Side-chain replacements in a nanobody directed at a TusA family sulfurtransferase

The target is a bacterial sulfurtransferase of the TusA family, with the sequence: MSELPDAHVEWDAGRLGCGEVLVMLRSRMRRLAGGQVLKVTVRDLGAPEEMPAWCRMTRRRLLRADHPDYWIEQRQEP

The starting nanobody, numbered sequentially along its chain, is: QVQLQESGGGLVQPGGSLRLSCAASGTTISGSTLGWYRQAPGKERELVASILGGILILYAESVEGRFTISRDNVKNTLYLQMNSLKPEDTAMYYCRDFNNHSWGQGTQVTVSS

Predicted complex (target, then binder):
Amino acid sequence: MSELPDAHVEWDAGRLGCGEVLVMLRSRMRRLAGGQVLKVTVRDLGAPEEMPAWCRMTRRRLLRADHPDYWIEQRQEP
Amino acid sequence: QVQLQESGGGLVQPGGSLRLSCAASGTTISGSTLGWYRQAPGKERELVASILGGILILYAESVEGRFTISRDNVKNTLYLQMNSLKPEDTAMYYCRDFNNHSWGQGTQVTVSS
Repeated sequence: MSELPDAHVEWDAGRLGCGEVLVMLRSRMRRLAGGQVLKVTVRDLGAPEEMPAWCRMTRRRLLRADHPDYWIEQRQEP
Repeated sequence: QVQLQESGGGLVQPGGSLRLSCAASGTTISGSTLGWYRQAPGKERELVASILGGILILYAESVEGRFTISRDNVKNTLYLQMNSLKPEDTAMYYCRDFNNHSWGQGTQVTVSS
């Protein structure tokens, strides 16, 4: 039985490209408390490469990547 | 189509500096979301520096304070100034336009005593 992470906020980014999504994603993630989870839907075909890379660079945990859906946990500390 | 050409790599001693260049054609880099990735042998590509929406600059913790990303809109060129280089910075460096999904050939940086 697979488990989906619980999400505190969901965001469907529509047809935005990764360039635009990453700009908005930083702002949206900053609204979350540490440990809270955003589920974002990113349909850009670059997302499988760019979303994990961004999470690693910003030290946010990528709980699940199932394109076009990504579950990202906000950092516990700044 | 969009083409990105990296240059400026080389062999340097620890503590040295290099400036990488990424000449872009087929797109205007002003306002774009761009970044520098690196890949060491046997490792995953790592995003080390980015300009989001042409304004917001972010760095990986491992390079912050040592690397500076910038651009020249007249030359349509993205730069990475790398100071205080360490052996662990040894990698092939690539520039990337996040909306165009293409990769250049990269430029090799080797930091060795």

All structures and outcomes below are computed predictions, and none has been tested experimentally.

The first round makes the nanobody replacements Leu58Glu in CDR2 and His101Lys in CDR3, and computed binding goes up sharply. Leu58 rests against the target's Arg26 and Met57, whereas Glu58 forms a salt bridge with that arginine and a hydrogen bond to target Trp54. At position 101, a hydrogen bond to target Asp44 becomes a salt bridge. Each replacement supplies a complementary charge, though their contributions cannot be separated. This design becomes the parent, the best so far and the basis for further changes.

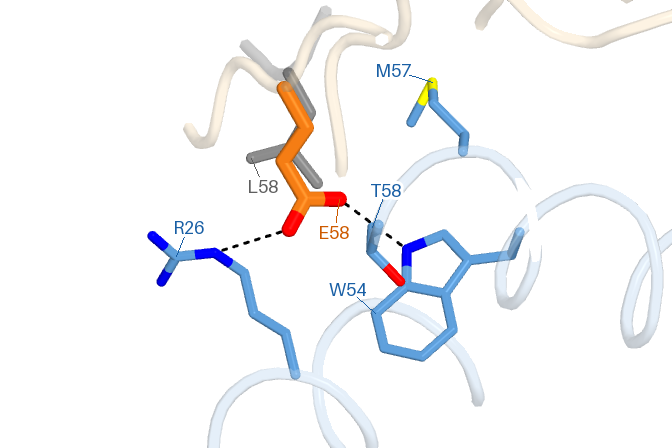
Leu58Glu beside target Arg26, Trp54, Met57 and Thr58, with the old side chain gray, the new one orange and the target's residues blue. Only one of the repeated predictions is pictured each time, with dashes for its possible hydrogen bonds; some don't hold up in repeat predictions, and the text doesn't count them.

Glu58Ser, in the second round, brings a large predicted loss. Serine is short and uncharged, and it only grazes target Met57, giving up the bonds to target Arg26 and Trp54. The nanobody's Tyr37 gains a hydrogen bond to target Glu50, but this apparently cannot compensate. The parent keeps its glutamate.

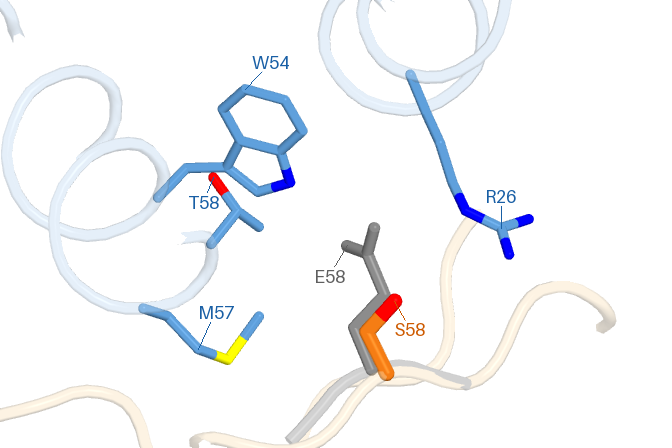
Glu58Ser with target Arg26, Trp54, Met57 and Thr58.

The third round pairs Gly53Met in CDR2 with Phe98His in CDR3 and is expected to hurt considerably. Methionine reaches the target's Gly19, Glu20 and Val23, where glycine hardly made contact. However, the smaller, more polar histidine loses the phenylalanine's packing on target Leu22, and the nanobody's Leu52 leaves target Arg26. Either replacement could be responsible, and neither is kept.

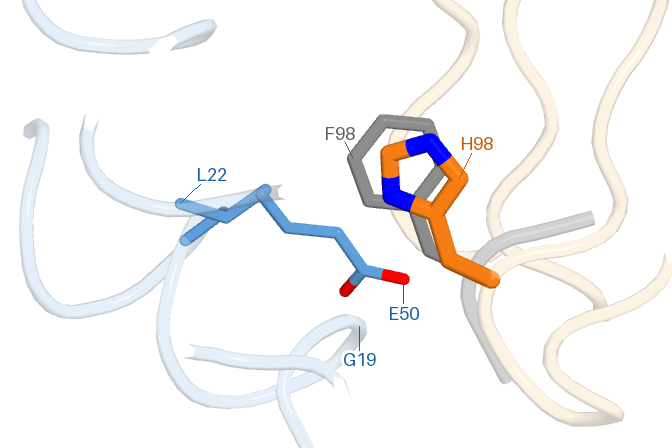
Phe98His with target Gly19, Leu22 and Glu50.

In the fourth round, Leu52Asp in CDR2 is predicted to be severely damaging. The parent's leucine lies against target Leu22 and Arg26, while the variant cannot be placed on the target with confidence. Despite the nearby arginine, the site probably needs nonpolar bulk, since burying a carboxylate beside a leucine is costly. Leu52 stays.

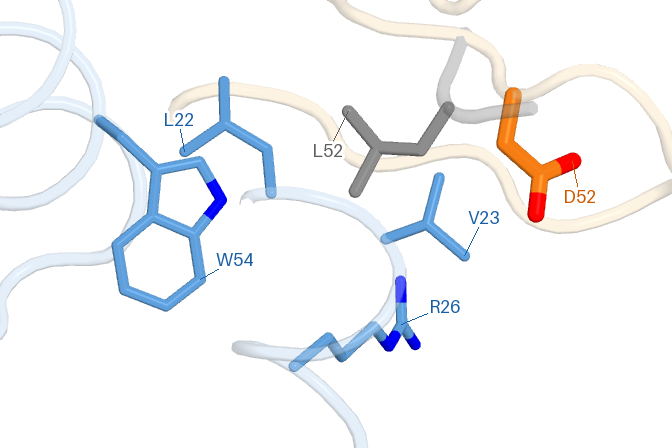
Leu52Asp with target Leu22, Val23, Arg26 and Trp54.

Computed binding also falls steeply with the fifth round's CDR1 replacement, Thr33Leu. Threonine sits against target Gly19 and hydrogen-bonds to its backbone, but leucine yields no reliable model of the complex. A larger side chain without a hydroxyl may be ill suited to such a close approach to the main chain. The parent is unchanged.

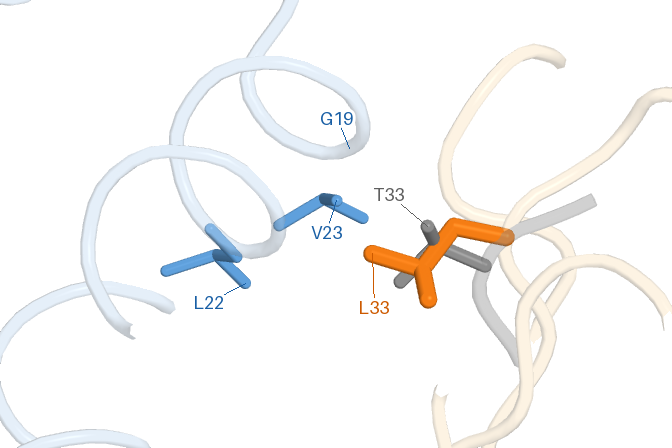
Thr33Leu with target Gly19, Leu22 and Val23.

The sixth round combines Ser50Thr and Ile57Thr, both in CDR2, for a predicted gain. Ser50 only brushes target Met57, and threonine, with its extra methyl group, packs against it. The nanobody's position 57 has no consistent target contact before or after. Better packing at position 50 is therefore the more visible explanation, although it is not tested alone. Both threonines enter the parent.

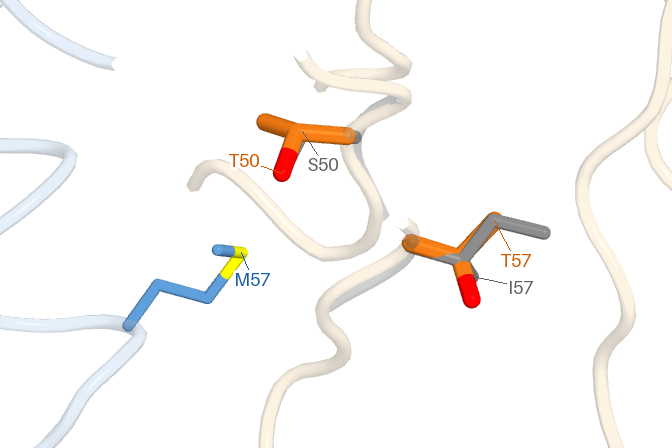
Ser50Thr and Ile57Thr with target Met57.

With Phe98Leu in the seventh round, computed binding goes down. Phenylalanine spans target Leu22 and Glu50, while leucine touches only the glutamate. Elsewhere the nanobody's Arg96 gains a salt bridge to target Glu49, but its Tyr37 and Lys101 lose packing on target Ala53 and Asp44, respectively. Hydrophobicity alone seems insufficient at position 98, and the phenylalanine is retained.

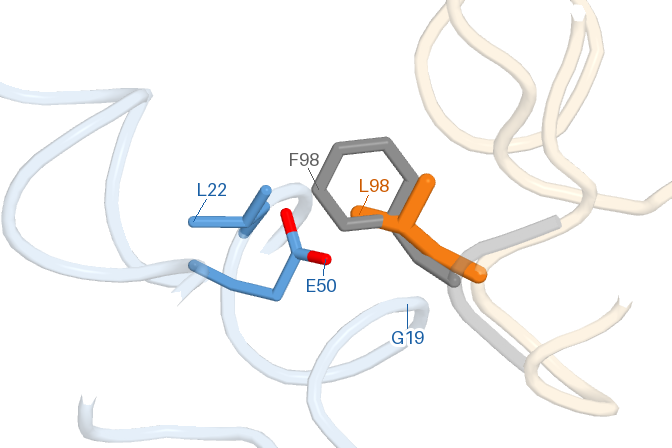
Phe98Leu with target Gly19, Leu22 and Glu50.

The eighth round introduces Ile55Leu and Tyr59Leu in CDR2 along with Arg96Lys in CDR3, and the set is predicted to be advantageous. Position 55 remains without steady contact, and position 59 still just skims target Met57. Arg96 pairs with target Glu50 alone, whereas Lys96 bridges both Glu49 and Glu50. The nanobody's Tyr37 also gains a hydrogen bond and packing with target Glu49, and its Lys101 shifts its packing from target Asp44 to Glu50. Fuller engagement of this acidic patch plausibly explains the result, though no replacement is isolated. All three are carried forward.

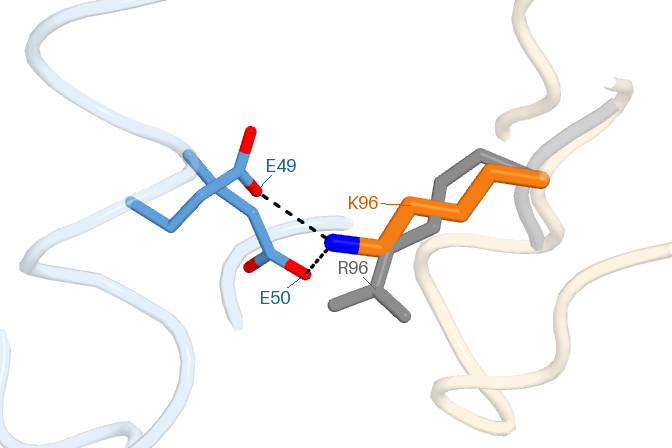
Arg96Lys with target Glu49 and Glu50.

A large predicted loss follows Glu58Arg in the ninth round. The glutamate's bonds to target Arg26 and Trp54 give way to a complex with no dependable arrangement. Arginine would bring a positive charge toward Arg26, so repulsion is a reasonable inference, consistent with the poor showing of serine at a site that seems to want an acid. The parent stands.

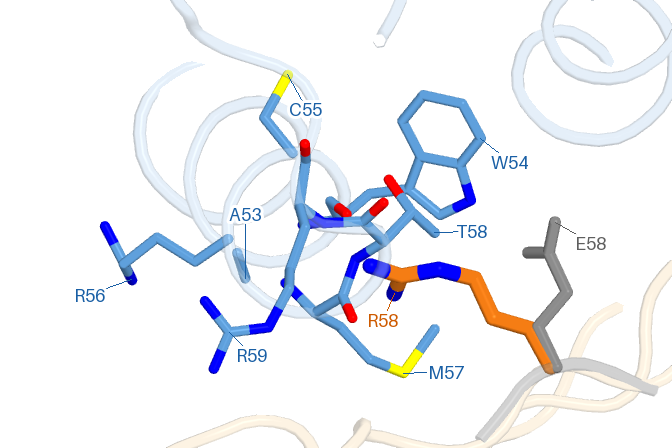
Glu58Arg, laid onto the parent's pose, with target Ala53, Trp54, Arg56, Met57 and Arg59 among the residues drawn.

The tenth round repeats Phe98Leu on the current parent, and computed binding drops steeply. Leucine again keeps target Glu50 and misses Leu22. The nanobody's Tyr37 gains a hydrogen bond to target Glu50 but loses its hold on Glu49 and Ala53. A loss in both backgrounds suggests that the phenyl ring helps seat the surrounding interface as well as covering Leu22. The replacement is again discarded.

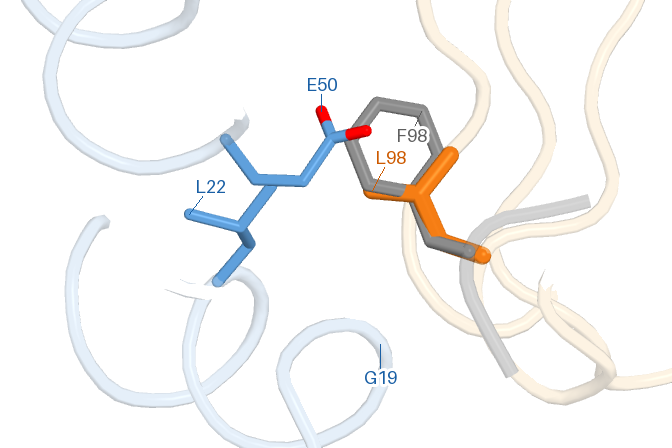
Phe98Leu in the newer parent, with target Gly19, Leu22 and Glu50.

Thr50Gly and Glu58Gln, made together in the eleventh round, are expected to hurt badly. Glycine gives up nearly all of the threonine's contact with target Met57. Glutamine preserves the hydrogen bond to target Trp54 and lies against Arg26, but without a charge it forms no salt bridge. Both losses agree with earlier rounds, and either may dominate. Neither replacement is adopted.

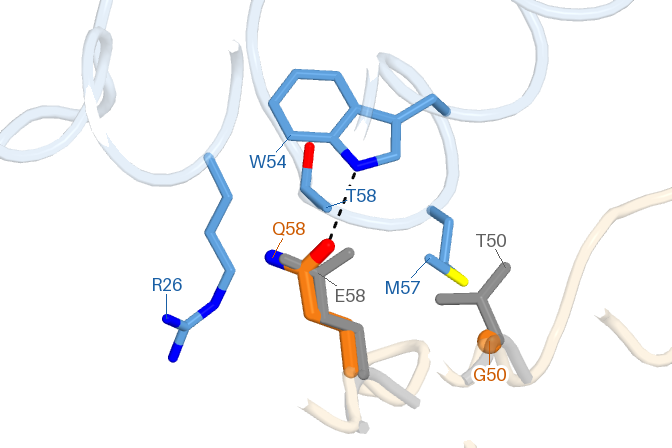
Glu58Gln and Thr50Gly with target Arg26, Trp54, Met57 and Thr58.

The twelfth round makes Leu52Tyr, Phe98His and Lys101Asn, and computed binding goes far down. Tyr52 keeps the leucine's contacts and adds target Val23 and a hydrogen bond to Trp54. His98 retains target Leu22 and Glu50 this time, and hydrogen-bonds to Glu50 and, through its backbone, to Gly19. Asn101, however, forfeits the lysine's salt bridges to target Asp44 and Glu50, and the nanobody's Tyr37 loses target Glu49 and Ala53. The added hydrogen bonds seem unable to offset these losses, and the parent remains.

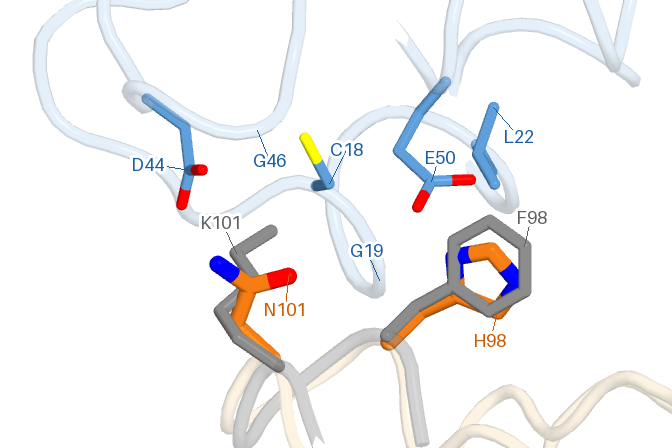
Phe98His and Lys101Asn with target Cys18, Gly19, Leu22, Asp44, Gly46 and Glu50.

Thr33Gln, in the thirteenth round, is predicted to be very damaging. No trustworthy binding mode emerges to replace the one in which threonine meets the backbone of target Gly19. Glutamine can donate a hydrogen bond, so polarity alone appears not to suffice, and like leucine it may be too large. Thr33 is kept.

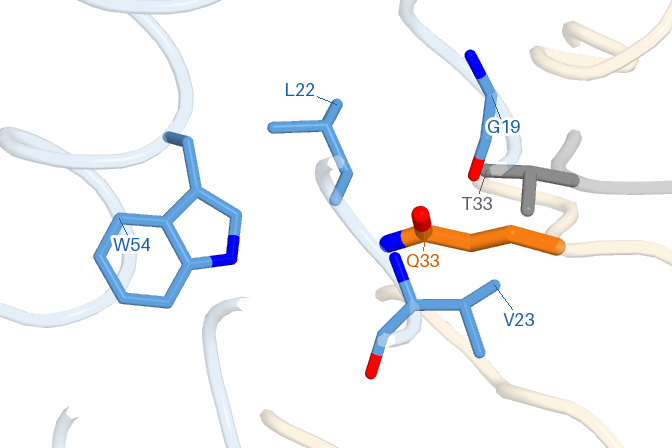
Thr33Gln with target Gly19, Leu22, Val23 and Trp54.

The fourteenth round combines Thr50Ser, Leu56Phe and Lys101Asn, giving a large predicted loss. In the parent these positions contact target Met57, Arg26 and the Asp44 and Glu50 pair, respectively. The variant's placement is too uncertain for new contacts to be assigned. Removing a methyl group and a charge while adding a bulky ring could disturb several sites at once, and the whole set is dropped.

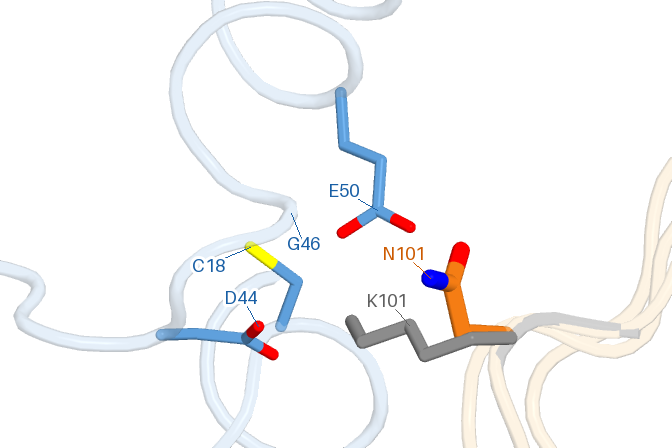
Lys101Asn, laid onto the parent's pose, with target Cys18, Asp44, Gly46 and Glu50.

Computed binding goes down in the fifteenth round, with Leu56Met and Lys101Val. Methionine lies on target Arg26 much as leucine does. Valine, short and neutral, loses the salt bridges to target Asp44 and Glu50, and the nanobody's Tyr37 and Lys96 both release target Glu49. New contacts from its Phe98 and Asn99 to target Cys18, and from its Leu47 to target Trp54, do not appear to make up for this. The missing charge is the likelier cause, and the parent is retained.

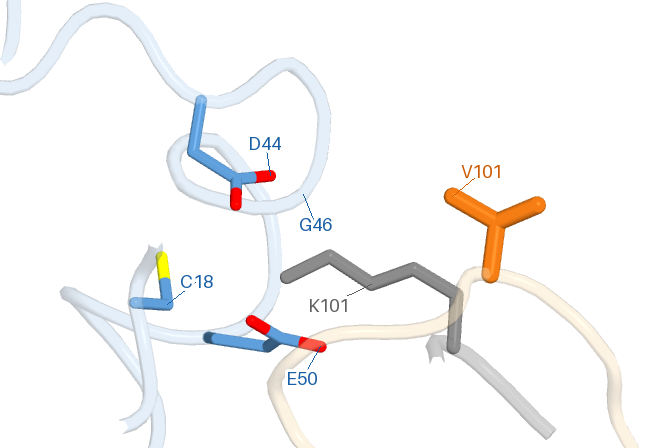
Lys101Val with target Cys18, Asp44, Gly46 and Glu50.

In the sixteenth round, Thr33Asn is expected to hurt a great deal. Asparagine preserves both the packing and the backbone hydrogen bond at target Gly19, so the local contacts do not explain the result. Farther away, the nanobody's Tyr37 moves from target Glu49 to Glu50, and its Leu52 from target Arg26 to Val23. Together with the leucine and glutamine variants, this suggests that threonine's compact, branched shape helps set the nanobody's position. It stays in the parent.

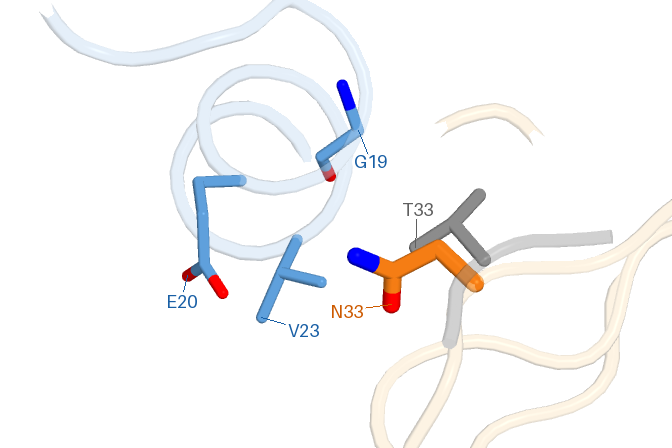
Thr33Asn with target Gly19, Glu20 and Val23.

The seventeenth round makes Leu56Ile in CDR2, and computed binding goes up. Both isomers pack against target Arg26, whose long side chain offers some nonpolar surface. The visible difference is that the nanobody's Leu52 now also reaches target Val23. Branching nearer the backbone may settle the loop more favorably, although that Val23 contact also appears in poorer variants and cannot be the whole explanation. Ile56 joins the parent.

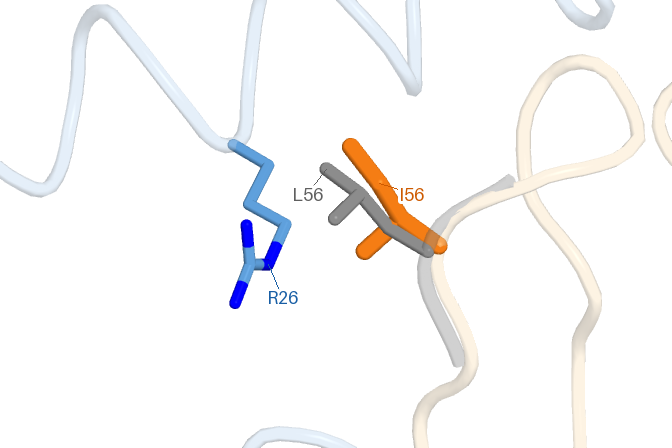
Leu56Ile with target Arg26.

Thr28Ser in CDR1 and Gly54Tyr in CDR2 produce a predicted loss in the eighteenth round. Neither position touches the target consistently, before or after. Nevertheless, the nanobody's Leu52 loses target Val23 and its Glu58 loses packing on target Met57. The effect is presumably indirect, perhaps because tyrosine restricts a loop conformation that glycine allows. Neither replacement is kept.

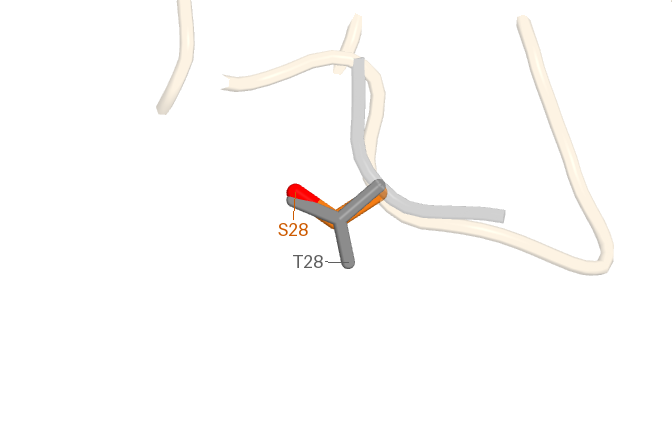
Thr28Ser, with no target residue near enough to be drawn.

The best design overall is thus the parent from the seventeenth round: QVQLQESGGGLVQPGGSLRLSCAASGTTISGSTLGWYRQAPGKERELVATILGGLITELAESVEGRFTISRDNVKNTLYLQMNSLKPEDTAMYYCKDFNNKSWGQGTQVTVSS

It carries Ser50Thr, Ile55Leu, Leu56Ile, Ile57Thr, Leu58Glu, Tyr59Leu, Arg96Lys and His101Lys. Its interface is modelled with confidence, and its computed binding is far above that of the starting nanobody.

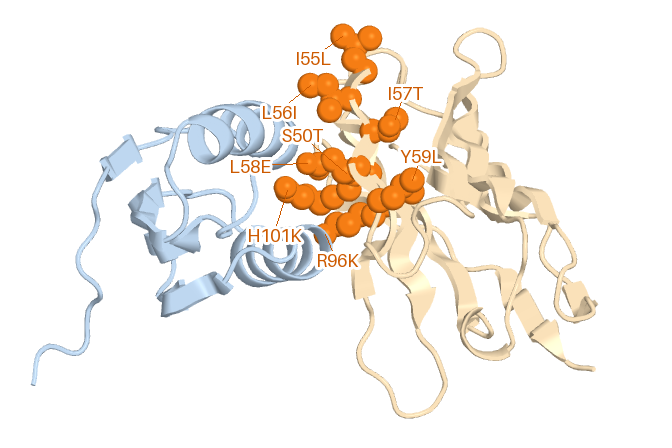
The whole final complex, with the target pale blue, the nanobody pale orange and the side chains that differ from the start as orange spheres.

For this target, the predictions favor complementary charges around a closely fitted nonpolar center. The nanobody's position 58 is best served by glutamate, facing target Arg26 and Trp54, while lysines at positions 96 and 101 suit the acidic patch of target Asp44, Glu49 and Glu50. In the center, the preferred residues are phenylalanine at 98 and leucine at 52, both against target Leu22, isoleucine at 56 against target Arg26, and threonine at 50 against target Met57. Position 33 favors threonine against the backbone of target Gly19. The framework residues Tyr37, Leu47 and Glu61 contact target Glu49, Ala53, Met57 and Arg59 between them, but are never varied, so their preferences are unknown.

The predictions argue against removing or reversing the negative charge at 58, placing an acid at 52, exchanging Phe98 for leucine, or putting a larger side chain at 33. Neutral residues at 101, histidine at 98 and smaller residues at 50 also fare poorly, although these are seen only alongside other replacements. Additional contacts are not in themselves expected to help, particularly when they come at the cost of a salt bridge or of the existing fit.